Minibinder design against a Rhodobacterales SleB domain protein

This site posed the problem of covering a largely hydrophobic surface while accommodating the polar groups scattered through it. Valines, prolines and other nonpolar side chains lay across helices and a loop, alongside acidic residues, an arginine and stretches of exposed backbone. The target was a cell wall hydrolase SleB domain-containing protein from Rhodobacterales, and the sequence used may represent a single domain.

Target sequence: MRPLNRPNFQWKCLAEALYFEARGEPVEGQFAVAEVILNRVKSEEFPDSICGVINQGTGRKHACQFSYTCDGKLERVSNLVSYDQMVRIAGVMIDGVSPPLTAGATYYHATSVWPSWARGFENTVTIGAHKFYKPVKKVVKK

Starting minibinder, 70 residues: MSEEELVERLRRRLGEITPEEVVFAPIFIRVFGLDPDEITPEELEELIRKHPGFFRRVRRRHLELARARQ

All structures and outcomes here were computed, with each mutant judged by a score of its predicted interface and never by an experiment.

In the starting model, binder helix 2 placed R30, V31 and F32 against the target's helices. Binder helix 4 presented F54, R57, V58 and R61 to a region that included target E28 and the loop around P99. Binder E3 touched target V97, and binder H51 touched target V27.

1. P26A ranked better than the starting design and became the current lead. The proline, in binder helix 2, had only grazed target V97, and the alanine made no lasting contact. Elsewhere, binder V31 gained a backbone hydrogen bond to target R88, and binder F54 and R57 settled against target P99, while giving up a backbone hydrogen bond to target E28 and contact with target I127, respectively. Removing the proline's backbone constraint may have let the helices seat differently.

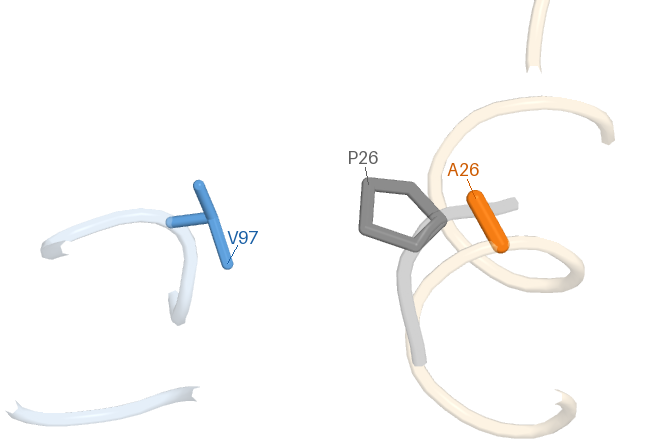
P26A is shown near target V97, with the old side chain in gray, the new one in orange and the target in blue. Throughout, dashed lines are the polar contacts of just the one model drawn; the description keeps to bonds found in a majority of the models.

2. R30I/R57V came out far behind the current lead in the prediction. In helix 2, I30 kept the backbone hydrogen bond to target R88 and the contact with V92, but lost the salt bridge to D95. In helix 4, V57 lay against target P99, P100 and L101 without the arginine's hydrogen bonds to that backbone. Binder F54 also lost contact with target L101, and binder R61 its bond to target V97. The missing polar interactions were a likely cause, though this mutant could not separate the two mutations.

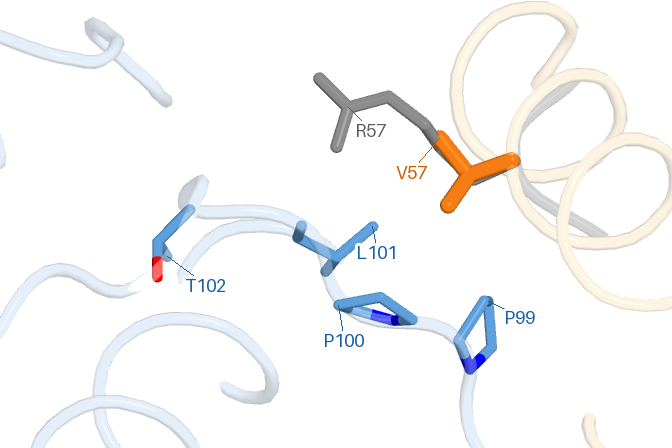
R57V is shown with target P99, P100, L101 and T102.

3. E3F was superior by the score and joined P26A in the current lead. This helix 1 position rested on target V97 both before and after, so the contacts did not explain the gain. One possibility was that an uncharged residue sat more comfortably beside the valine and the nearby acidic target D95.

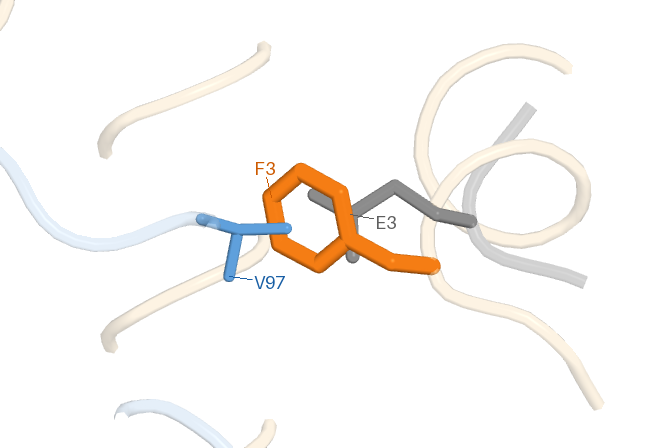
E3F is shown beside target V97.

4. V31Y ranked far worse. The valine in binder helix 2 had nestled against target F31, Q85 and I89 and formed a backbone hydrogen bond to R88. With tyrosine, the binder could not be placed reliably, so no new contacts could be read. A large phenolic ring probably did not fit a space that suited a compact, branched side chain.

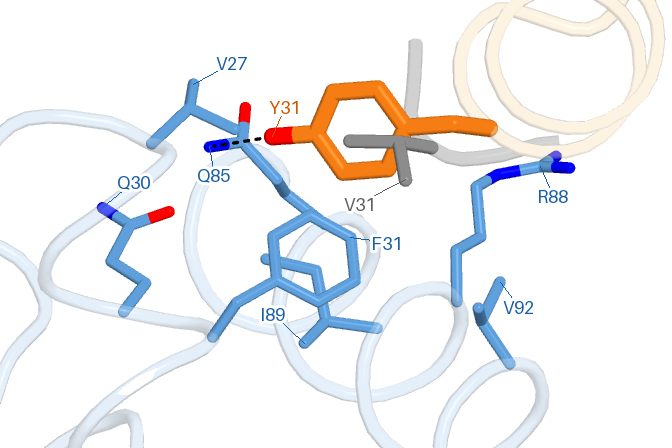
V31Y is shown among target V27, Q30, F31, Q85, R88, I89 and V92.

5. H51K was predicted to be highly damaging. The histidine, in a binder loop, had just brushed target V27, whereas the lysine lay against target E28 and formed a salt bridge with it. Meanwhile, binder I27 and R61 lost their interactions with target V97, and binder V31 lost contact with target Q85. The new charge pair apparently did not make up for a poorer fit elsewhere.

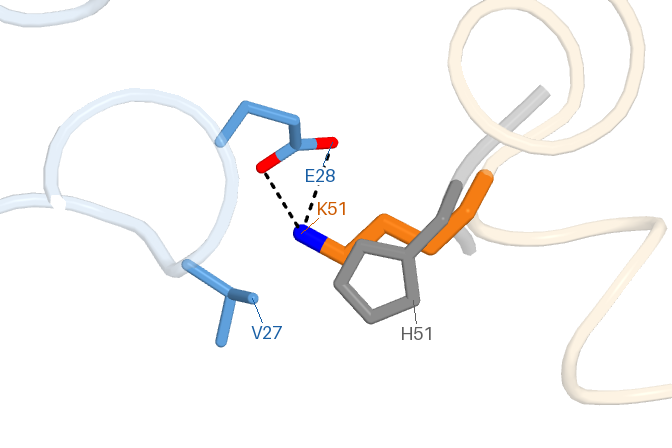
H51K is shown with target V27 and E28.

6. V31D fell far behind in the prediction. As with tyrosine, no trustworthy arrangement of the complex emerged. Aspartate is close to valine in size, so the likely difficulty here was burying a charge against target F31 and I89. Together, the two mutants suggested that this position needed to be both compact and nonpolar.

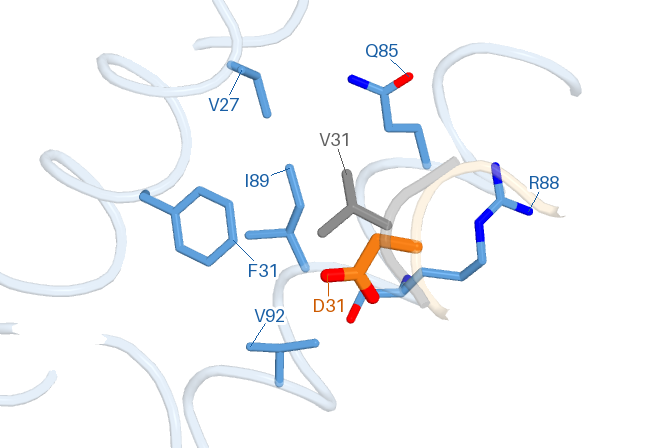
V31D is laid onto the earlier design's pose, with target V27, F31, Q85, R88, I89 and V92.

7. F3M was inferior by the score, and the current lead kept its phenylalanine. The methionine maintained contact with target V97 and also reached D95, while binder I27 picked up target V92. These additions left the decline unexplained, and showed that touching more of the target did not guarantee a better rank.

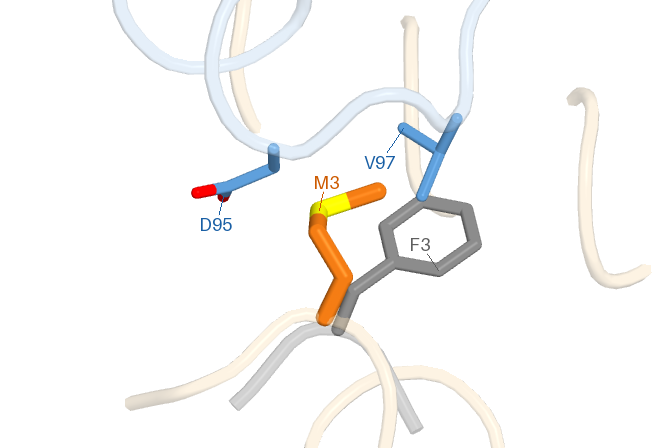
F3M is shown beside target D95 and V97.

8. V58T was predicted to be tolerated, ranking about level with the current lead, and was not carried forward. The valine in helix 4 had rested on target P99, which the threonine only skimmed, and binder R61 lost its hydrogen bond to the backbone of target S98. Threonine's similar branched shape may have been sufficient at this position.

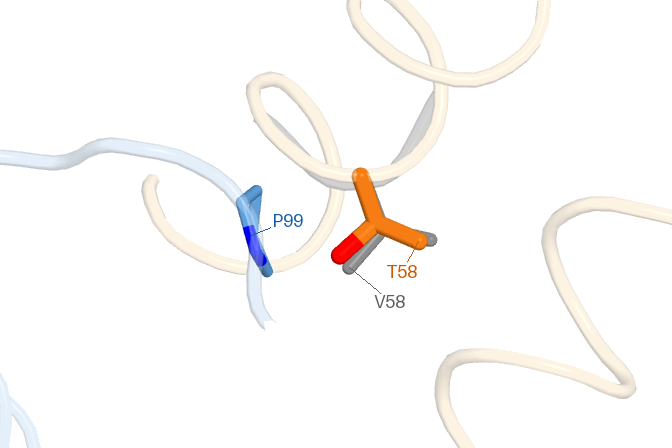
V58T is shown next to target P99.

9. F3Q/L65E came out ahead, making P26A/E3Q/L65E the current lead relative to the start. The glutamine lay on target V97 as the phenylalanine had, and position 65 in helix 4 had no persistent target contact as either residue. Binder I27 gained contact with target V92, while binder R61 lost a hydrogen bond to the backbone of target G96. Polar residues may have suited these positions, but neither mutation was tested alone, so the gain belonged to the pair.

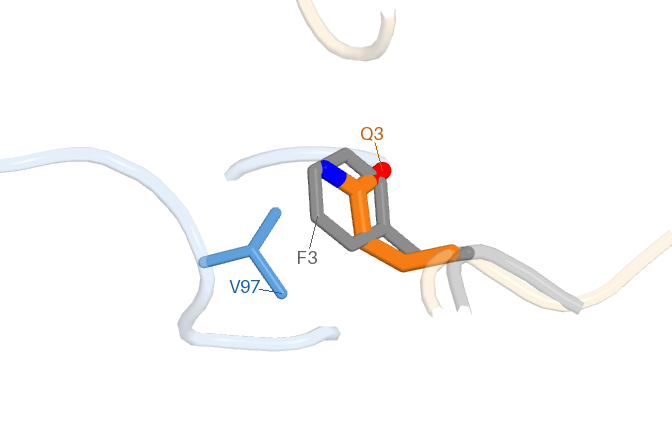
F3Q is shown beside target V97.

10. R57V, this time on its own, ranked worse. The valine preserved contact with target P99 and L101 but could not replace the arginine's hydrogen bonds to the backbone of P100 and L101. Binder I27 also slipped off target V97. The result pointed to a role for the arginine's polar tip. The larger drop with R30I/R57V hinted that R30I carried its own cost, although that pair was made on an earlier lead.

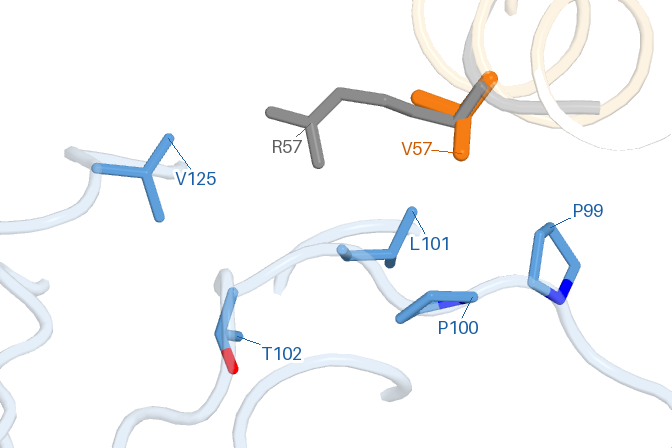
R57V is shown with target P99, P100, L101, T102 and V125.

11. R30F/R57I was far inferior by the score. In the current lead, these arginines supplied the salt bridge to target D95 and the hydrogen bonds to the backbone of target P100 and L101, which hydrophobic side chains cannot form. The mutant's placement was too uncertain for its contacts to be described. The outcome echoed the earlier double replacement, again without isolating either mutation.

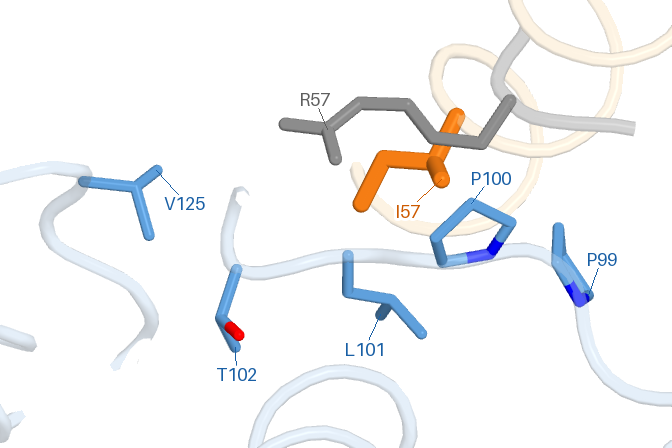
R57I is shown with target P99, P100, L101, T102 and V125.

12. F54Y came out behind the current lead. The tyrosine in helix 4 retained the ring's contacts with target E28, F31, P99 and L101 and added a hydrogen bond to S98. Binder R61 gained a bond to the backbone of target G96, but binder I27 lost contact with target F31. Accommodating the hydroxyl may have cost more in desolvation and neighboring packing than the new bonds returned.

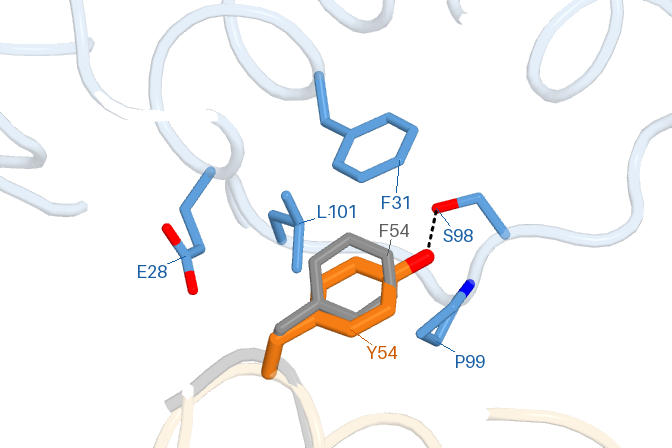
F54Y is shown among target E28, F31, S98, P99 and L101.

13. H51Y/F54I ranked far worse. In the current lead, H51 touched target V27 and E28 and hydrogen bonded to the latter, whereas the tyrosine kept only V27. The isoleucine still met target E28 and L101 but no longer reached F31 or P99. In helix 2, binder I27 and V31 lost contact with target V92 and Q85, respectively. Both mutations removed interactions, so either or both could have driven the decline.

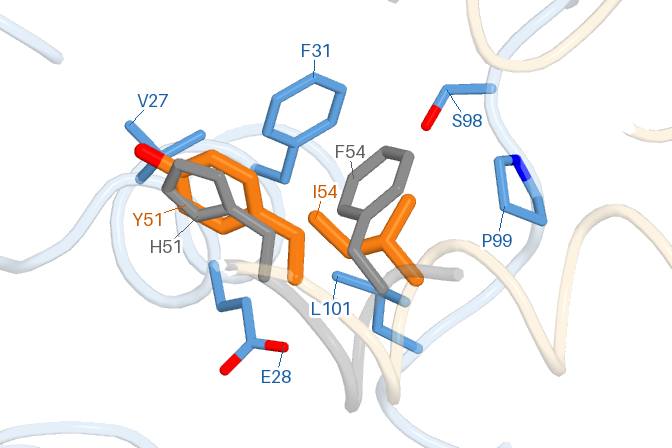
H51Y and F54I are shown with target V27, E28, F31, S98, P99 and L101.

14. E8R left the ranking essentially unchanged and was not adopted. Neither side chain at this helix 1 position made sustained contact with the target, which probably explained why even a charge reversal was tolerated.

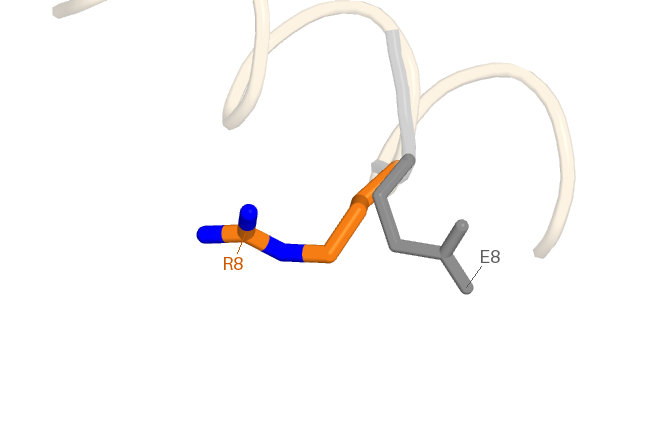
E8R is shown with no target residue close enough to be drawn.

15. I27L was predicted to be severely damaging. The isoleucine in binder helix 2 had spanned target F31, V92 and V97, but the leucine met only V97. A new hydrogen bond from binder R61 to the backbone of target G96 did not compensate. Since the two residues are isomers of similar hydrophobicity, the position of the branch seemed to determine the fit.

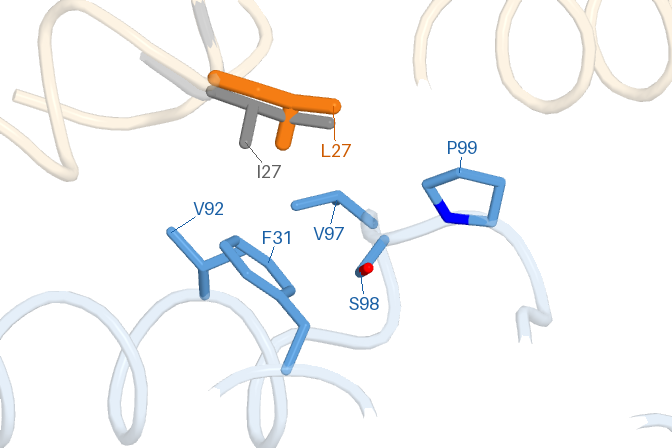
I27L is shown among target F31, V92, V97, S98 and P99.

16. F54N finished far behind in the prediction. The asparagine kept contact with target E28 but gave up F31, P99 and L101. The disturbance extended to binder I27 and V31, which lost target V92 and Q85, and to binder R57, which lost its bond to the backbone of target P100. Alongside the tyrosine and isoleucine mutants, this suggested that a wholly nonpolar ring best filled the space and helped position the surrounding interface.

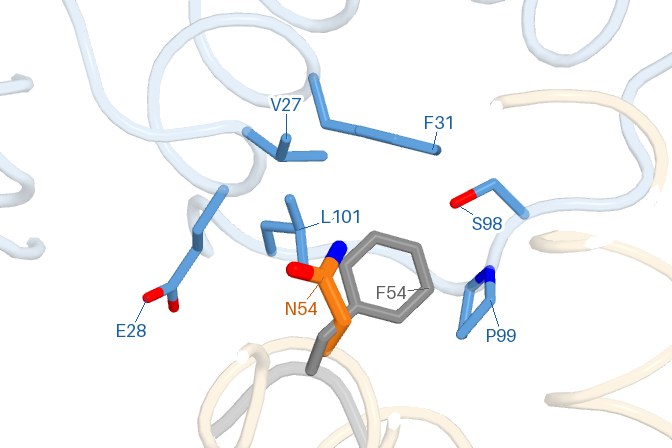
F54N is shown with target V27, E28, F31, S98, P99 and L101.

The best design overall was mutant 9, which carried E3Q/P26A/L65E. It ranked far better than the starting design, and its interface was predicted with confidence.

Final sequence: MSQEELVERLRRRLGEITPEEVVFAAIFIRVFGLDPDEITPEELEELIRKHPGFFRRVRRRHLEEARARQ

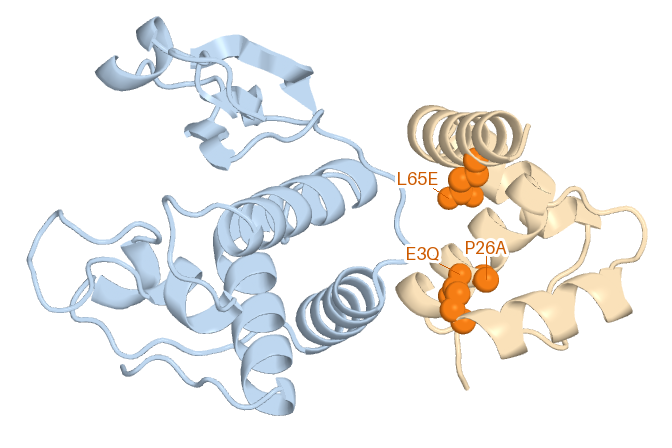
The whole final complex is shown with the target in pale blue, the binder in pale orange and the side chains that differ from the start as orange spheres.

The predictions favored a closely fitted hydrophobic center, with binder I27, V31 and F54 converging on target F31. Position 27 called for isoleucine's branching, position 31 for a compact nonpolar side chain, and position 54 for an aromatic ring without a hydroxyl. Around that center, they favored binder R57 bonding to the target loop backbone and binder H51 beside target V27 and E28. Binder R30, paired with target D95, also appeared worth keeping, although it was never changed alone.

The gains came at the margins, from alanine in place of proline at binder position 26 and from an uncharged residue at position 3, best as glutamine together with E65. Binder positions 8 and 58 tolerated the single mutation tried at each. The changes to avoid, by these predictions, were bulk or negative charge at 31, leucine at 27, a smaller or more polar residue at 54, lysine at 51, and hydrophobic replacements for the arginines at 30 and 57. An added salt bridge or hydrogen bond did not improve the rank when central packing was lost with it.